# A helical minibinder against ribonuclease P protein component 2

The binder covers a surface where helices meet a β-sheet on ribonuclease P protein component 2, from a Candidatus Bathyarchaeota archaeon. It has 65 residues and lays two helices across this face.

Target: MPERLRRRYLAIKLETEETFEKRKIINAIWDSIYQLFGEYGASKTGLSMIEHKEEKLLILRCHHKAVDMVRAAIAFITKIEDKPIAMHVIAVSGTIKALRRKITLTKGT

Starting binder: QKYKNKKRILKKARKMMKEKYEIIKKSWKKKGKKDKKRYKQRLKWFKDDLEYLKKIILKIYKEEQ

Predicted starting complex, target first:
Amino acid sequence: MPERLRRRYLAIKLETEETFEKRKIINAIWDSIYQLFGEYGASKTGLSMIEHKEEKLLILRCHHKAVDMVRAAIAFITKIEDKPIAMHVIAVSGTIKALRRKITLTKGT
Amino acid sequence: QKYKNKKRILKKARKMMKEKYEIIKKSWKKKGKKDKKRYKQRLKWFKDDLEYLKKIILKIYKEEQ
């Protein structure tokens, strides 16, 4: 039996007038995780960015046990480089294929 | 230390909630009049994210006791 360290994928919609480099976005997310949960908590997330799409859409991956932490950290972000931004988690799934289907079904939103 | 962290995190969370709400309102001030469905969707996502934030803060303090 696997150790139950499964992955989860999150689709995140960005509400902003700006375009940011993906590195700056992922750094802001990491900074928020560190602020809320510290270095030890952050080390348990397994967070990585899978995609950064043209319509202000991110796809993140993390350990299934860390989804709550990542969602809280994302909700906590209001600025990147002193420019306002809101981030919305619009879908969560256990596979990227299922996540993409959920994103397609909410297209135009 | 734990009480200070809980109070501080909750105070910050309330500030972030207000700031994020203002960002969404400003972004949709004009657009929302023509597309009420998309604006309501943004408000629902906002509400869901904030409910999640509250849940996690409460969980953290519960586990640290």
């Amino acid at each position: 039996m696997p150790e139950r360290l499964r992955r989860r994928y999150l689709a995140i919609k960005l509400e902003t007038e700006e375009t940011f480099e993906k590195r700056k976005i992922i750094n802001a997310i990491w900074d928020s995780i560190y602020q809320l949960f510290g270095e030890y908590g952050a080390s348990k997330t397994g967070l990585s960015m899978i995609e950064h799409k043209e319509e202000k859409l991110l796809i993140l991956r993390c350990h299934h046990k860390a989804v709550d932490m990542v969602r809280a950290a994302i909700a906590f972000i209001t600025k990147i480089e002193d420019k306002p931004i809101a981030m919305h988690v619009i879908a969560v799934s256990g596979t990227i294929k299922a996540l993409r289907r959920k994103i397609t079904l909410t297209k135009g939103t | 230390q734990k009480y200070k962290n809980k109070k501080r995190i909750l105070k910050k969370a309330r500030k972030m909630m207000k700031e994020k709400y203002e960002i969404i309102k400003k972004s949709w001030k004009k657009k929302g009049k023509k597309d009420k469905k998309r604006y309501k969707q943004r408000l629902k996502w906002f509400k869901d994210d904030l409910e999640y934030l509250k849940k996690i803060i409460l969980k953290i303090y519960k586990e640290e006791q």

Nothing here has been made or tested, so structures and binding effects alike are predictions. Each candidate is built on and compared with the parent sequence, the best design so far.

## Along the target's helices

The first candidate changes lysine 12 to methionine, lysine 20 to arginine and arginine 38 to leucine. Lys12 rests on target Phe76, while Lys20 hydrogen-bonds to the target backbone at Ile74 and Ala75, and Arg38 at Gly108. My guess is that these substitutions greatly weaken binding. Met12 keeps its contact, but Leu38 cannot make the hydrogen bond and Arg20 shifts to the backbone of target Met87, perhaps a poorer fit.

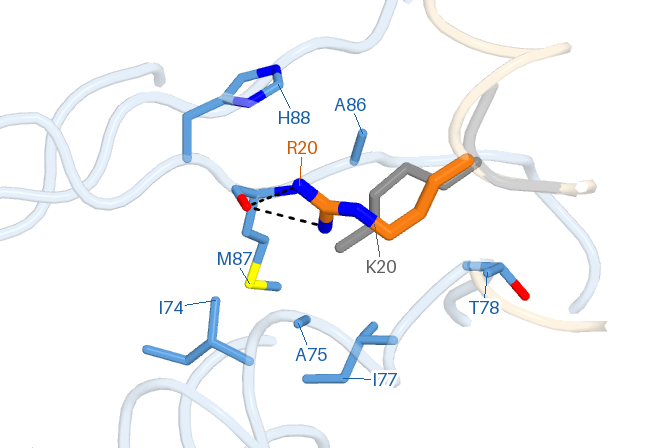
Lysine 20 to arginine near target Ile74, Ala75 and Met87, with the old side chain gray, the new one orange and target residues blue. In every panel, a dashed line is a polar contact in that particular model; the discussion ignores those that don't recur across predictions.

Next come lysine 6 to arginine, tyrosine 52 to phenylalanine and isoleucine 60 to tyrosine. Lys6 has no steady partner, Tyr52 lies against target Asp68 and Arg71, hydrogen-bonding to the former, and Ile60 touches target Phe37. This variant's predicted binding is stronger, and it becomes the parent sequence. Phe52 keeps its packing without the hydroxyl, Tyr60 also reaches target Met69, and binder Lys2 and Tyr3 settle onto target Gln35 and Phe76. The broader coverage plausibly helps.

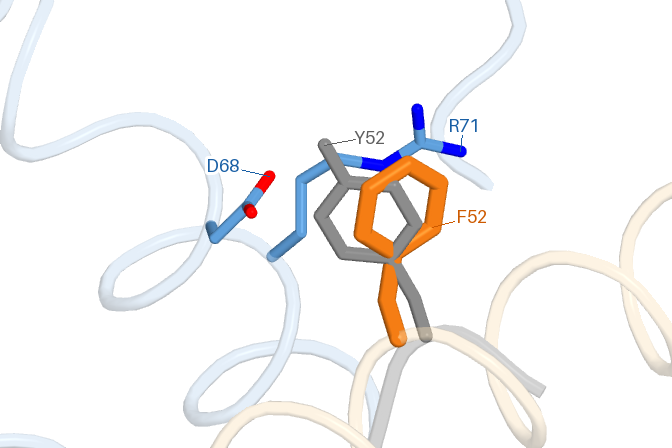
Tyrosine 52 to phenylalanine beside target Asp68 and Arg71.

Isoleucine 56 to threonine is paired with tyrosine 61 to arginine. Ile56 sits among target Phe37, Asp68 and Ala72, and Tyr61 hydrogen-bonds to the backbone of target Leu36. According to the structural model, the pair decreases binding. Both positions keep their partners, but threonine offers less nonpolar surface, and binder Lys2 and Tyr3 lose their hold; either could matter.

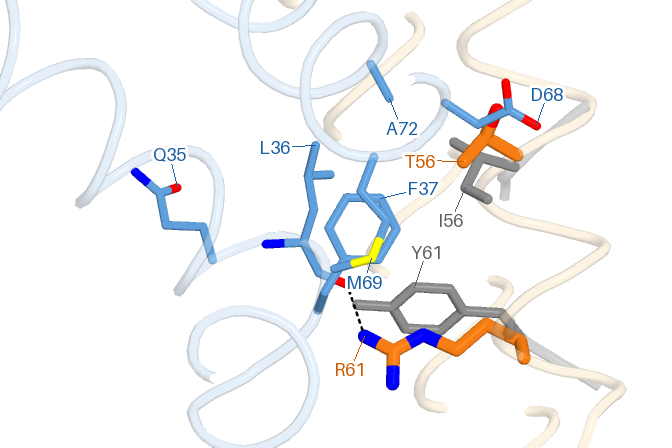
Isoleucine 56 to threonine and tyrosine 61 to arginine, with target Leu36, Phe37, Asp68 and Ala72.

Another candidate combines isoleucine 9 to asparagine, lysine 20 to leucine and isoleucine 56 to methionine. Ile9 contacts target Leu36 and Phe76, Lys20 binds the target backbone at Ile74, Ala75 and Ile77, and Ile56 lies against target Phe37. Binding probably deteriorates sharply. No reliable placement emerges, so I can only suspect the lost hydrophobic packing and hydrogen bonds.

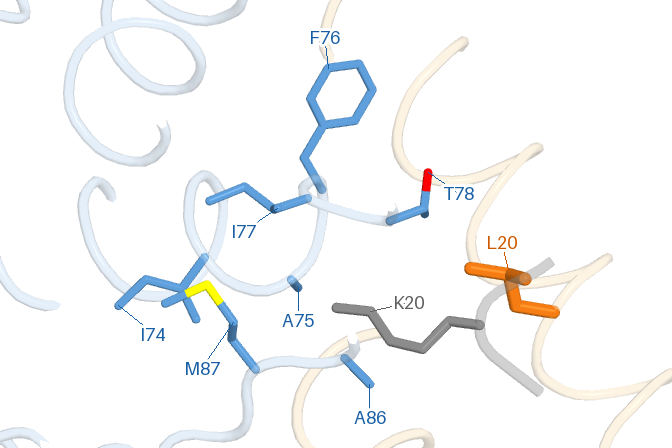
Lysine 20 to leucine near target Ile74, Ala75 and Ile77.

## Where helix meets sheet

Tyrosine 3 to leucine comes with aspartate 49 to leucine. Tyr3 leans on target Phe76, and Asp49 forms a salt bridge with target Arg71. I expect much weaker binding. Leu3 finds no lasting contact, binder Lys2 leaves target Gln35, and Leu49 trades the salt bridge for contact with target Ala75. The loosened N-terminus may be as costly as the missing charge.

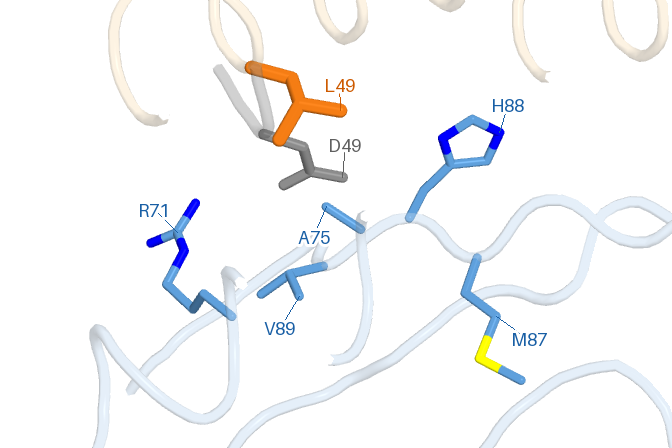
Aspartate 49 to leucine near target Arg71 and Ala75.

Now take methionine 17 to tryptophan and phenylalanine 46 to isoleucine. Met17 touches target Ala75, and Phe46 grazes target His88. Here the modelled binding is stronger, and both substitutions are carried forward. Trp17 has no steady target contact and Ile46 remains marginal, so any benefit seems indirect. Binder Lys30 and Arg38 gain salt bridges to target Glu17 and Glu15, respectively, while binder Lys20 keeps only its Ala75 hydrogen bond.

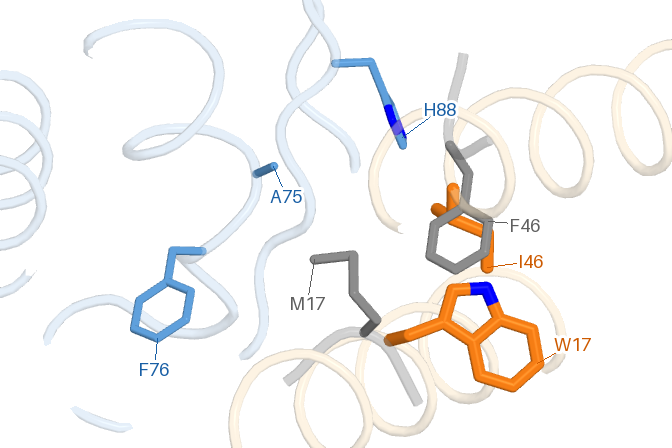
Methionine 17 to tryptophan and phenylalanine 46 to isoleucine, with target Ala75 and His88.

The next candidate has aspartate 49 to histidine and lysine 59 to arginine. In this parent sequence, Asp49 rests on target Ala75 and Lys59 has no regular partner. The model indicates decreased binding. Yet His49 adds contacts with target His88 and Val89, including a backbone hydrogen bond, and Arg59 pairs with target Asp68. These contacts do not explain the decline.

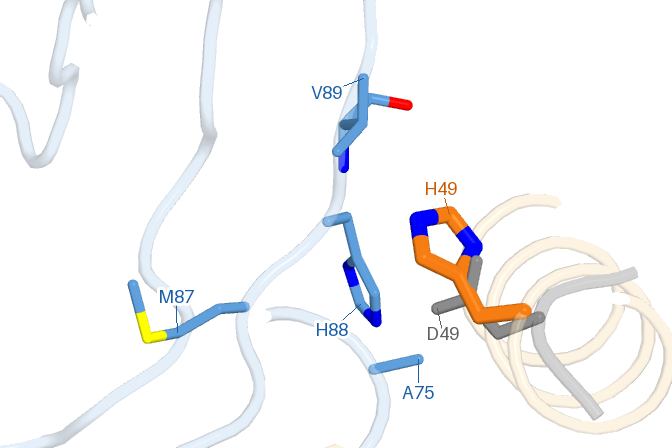
Aspartate 49 to histidine beside target Ala75, His88 and Val89.

Isoleucine 9 to asparagine and lysine 20 to leucine return, without the substitution at 56. Ile9 still touches target Leu36 and Phe76, and Lys20 bonds to the target's Ala75 backbone while lying against Thr78 and Ala86. Binding probably falls steeply. The binder has no convincing position, which suggests this pair alone disrupts the interface.

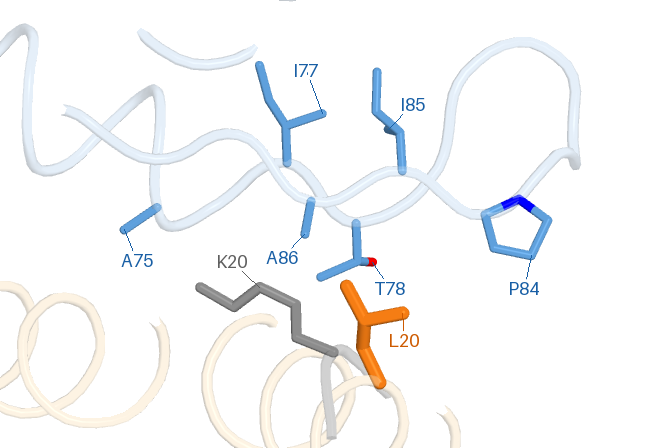
Lysine 20 to leucine near target Ala75, Thr78 and Ala86.

Lysine 44 to glutamate accompanies aspartate 49 to glutamate. Lys44 makes no steady target contact, and Asp49 touches target Ala75. My expectation is that they strengthen binding, and the candidate becomes the parent sequence. Glu44 stays uninvolved, whereas Glu49 keeps Ala75 and hydrogen-bonds to target His88. An acid with one more methylene of reach is the likely explanation, though neither substitution is tried alone.

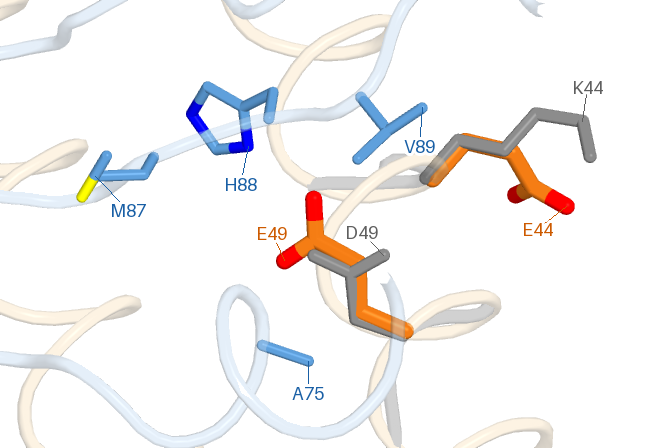
Aspartate 49 to glutamate and lysine 44 to glutamate, with target Ala75 and His88.

## Around target Leu36 and Phe37

This candidate carries isoleucine 9 to threonine, tyrosine 60 to glutamine and tyrosine 61 to asparagine. On the target, Ile9 covers Leu36 and Phe76, Tyr60 covers Phe37 and Met69, and Tyr61 bonds to the Leu36 backbone. Predicted binding is far weaker than the parent sequence's. The model cannot place the binder confidently, presumably because smaller polar side chains suit this greasy patch poorly.

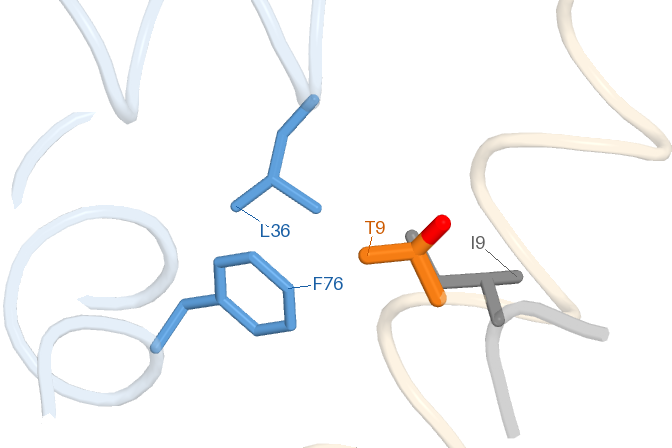
Isoleucine 9 to threonine beside target Leu36 and Phe76.

## The sheet and its neighboring loops

Isoleucine 24 to lysine is combined with tryptophan 45 to histidine. Ile24 only brushes target Glu15 and His88, while Trp45 spreads over target Lys13, His88 and Ile90. According to the model, binding decreases greatly. No dependable complex forms. Histidine's smaller ring likely covers the sheet less well, though the new lysine may contribute.

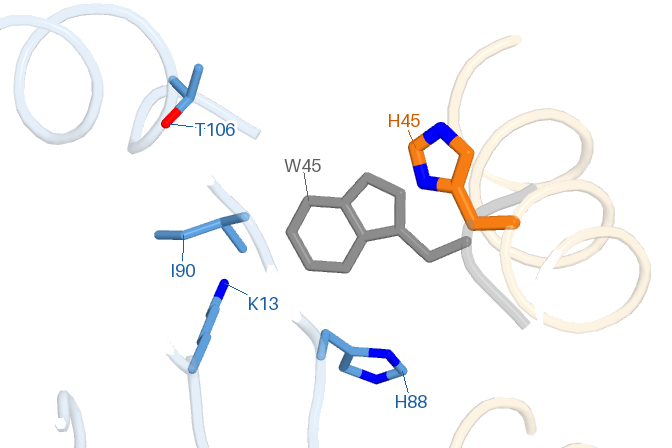
Tryptophan 45 to histidine over target Lys13, His88 and Ile90.

Lysine 20 to glycine and tryptophan 45 to asparagine alter the residue bonded to target Ala75 and the one lying across target Ile90. Binding probably suffers badly. Again the binder's position is uncertain. Glycine removes a side chain and tends to destabilize helices, and asparagine can hardly replace an indole's surface.

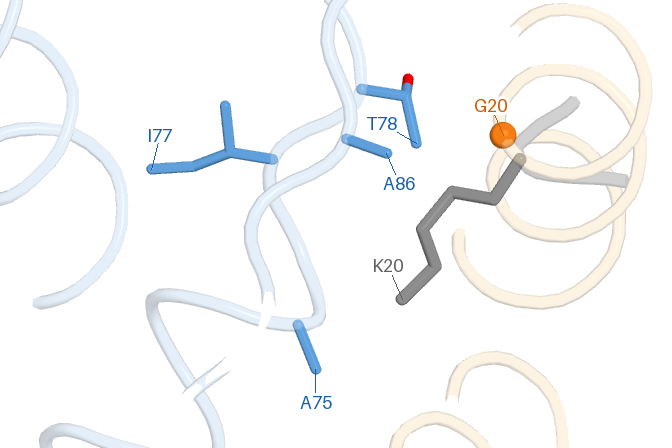
Lysine 20 to glycine near target Ala75, Thr78 and Ala86.

Next are glutamine 1 to asparagine, arginine 38 to lysine and arginine 42 to leucine. Gln1 skims target Tyr34 through Gly38, and both arginines form salt bridges with target Glu15, Arg42 despite the nearby positive charge of target Lys13. I would guess binding is much weaker. Asn1 barely reaches the target, Lys38 sits near Lys13, and Leu42 lies on target His88. Leaving Glu15 without either salt bridge may be costly, and binder Glu49 also loses its hydrogen bond.

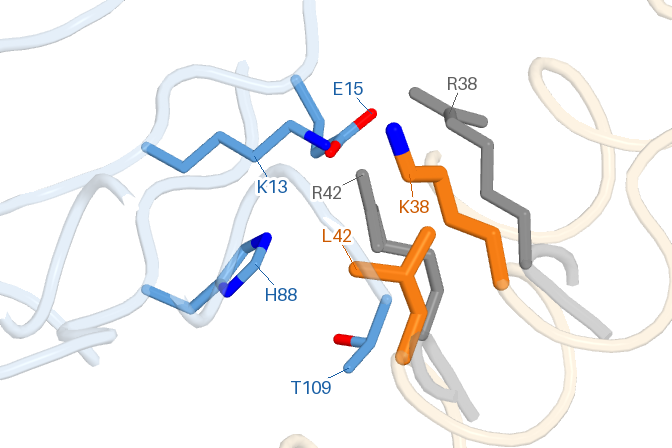
Arginine 42 to leucine and arginine 38 to lysine near target Lys13, Glu15 and His88.

Lysine 2 to leucine is tried with lysine 20 to leucine. Lys2 rests on target Gln35, sharing a main-chain hydrogen bond, and Lys20 bonds to the backbone of target Ala75. The computed binding is far weaker, with no trustworthy pose. Leucine can still make main-chain bonds but has no amino group to offer a carbonyl, so I suspect position 20, although it is never changed alone.

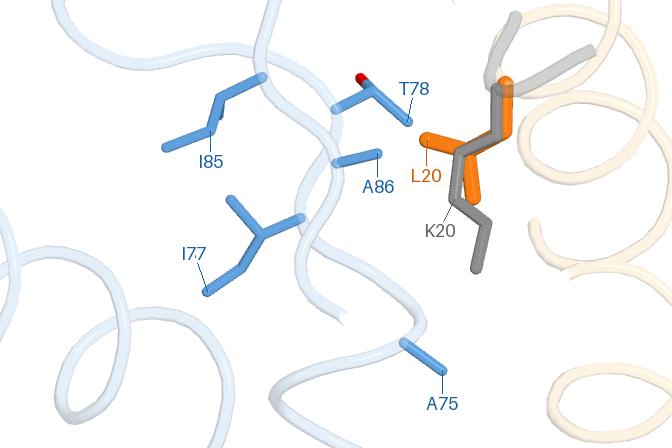
Lysine 20 to leucine beside target Ala75, Ile77 and Thr78.

Lysine 12 to asparagine comes with arginine 42 to tyrosine. Lys12 lies on target Phe76, and Arg42 pairs with target Glu15. The model shows a large decrease in binding. Asn12 scarcely touches Phe76, Tyr42 rests on target Lys13, and binder Arg38 also releases Glu15. Lost charge pairing and thinner cover over Phe76 could both contribute.

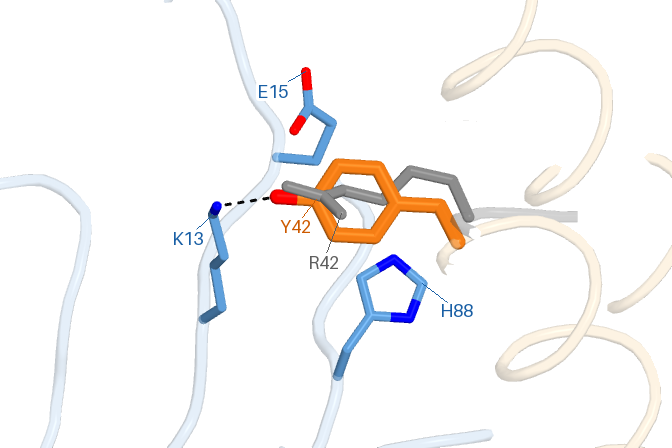
Arginine 42 to tyrosine near target Lys13 and Glu15.

Lysine 30 to arginine and arginine 38 to lysine alter residues that form salt bridges with target Glu17 and Glu15, respectively. Binding probably stays about the same, and the parent sequence is retained. Arg30 keeps its bridge, while Lys38 trades its own for contact with target Thr109. That bridge seems dispensable while binder Arg42 remains.

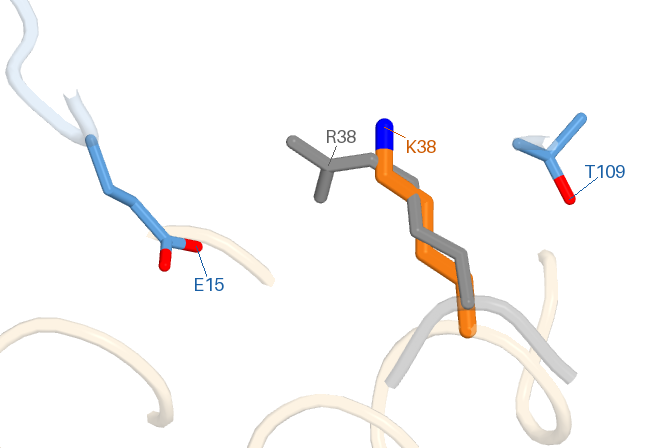
Arginine 38 to lysine with target Glu15 and Thr109.

## The whole interface

The best design is the candidate that introduces Glu44 and Glu49, and it inherits Arg6, Trp17, Ile46, Phe52 and Tyr60. It is confidently placed and predicted to bind far better than the starting binder.

Final binder: QKYKNRKRILKKARKMWKEKYEIIKKSWKKKGKKDKKRYKQRLEWIKDELEFLKKIILKYYKEEQ

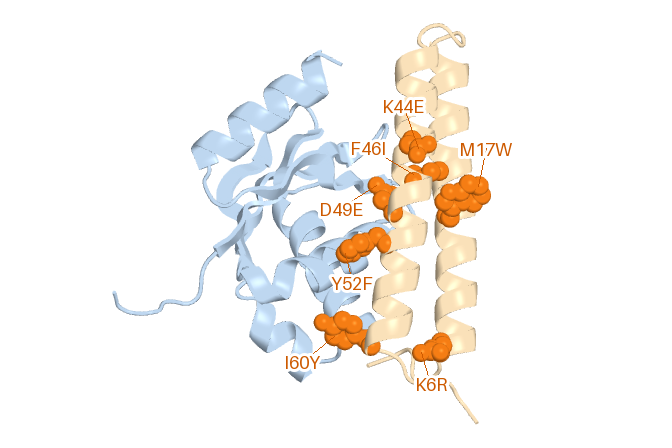
The final complex, with the target pale blue, the binder pale orange and side chains that differ from the start as orange spheres.

Because substitutions always come in groups, the preferences at single positions are inferences. The predictions favor nonpolar cover over the target's helices: binder Tyr3, Ile9 and the aliphatic stem of Lys12 around target Phe76, and binder Phe52, Ile56 and Tyr60 along target Phe37, Met69 and Ala72. They favor lysine at binder position 20, bonded to the target's Ala75 backbone.

On the sheet, they favor a broad aromatic at binder position 45 over target Lys13, His88 and Ile90, glutamate at 49 reaching His88, and arginine at 42 facing target Glu15. Binder positions 30 and 38 appear to accept either lysine or arginine. The changes to avoid are small polar residues at binder positions 9, 45, 56 and 60, any of the tried replacements for Lys20, and loss of the positive charge at 42.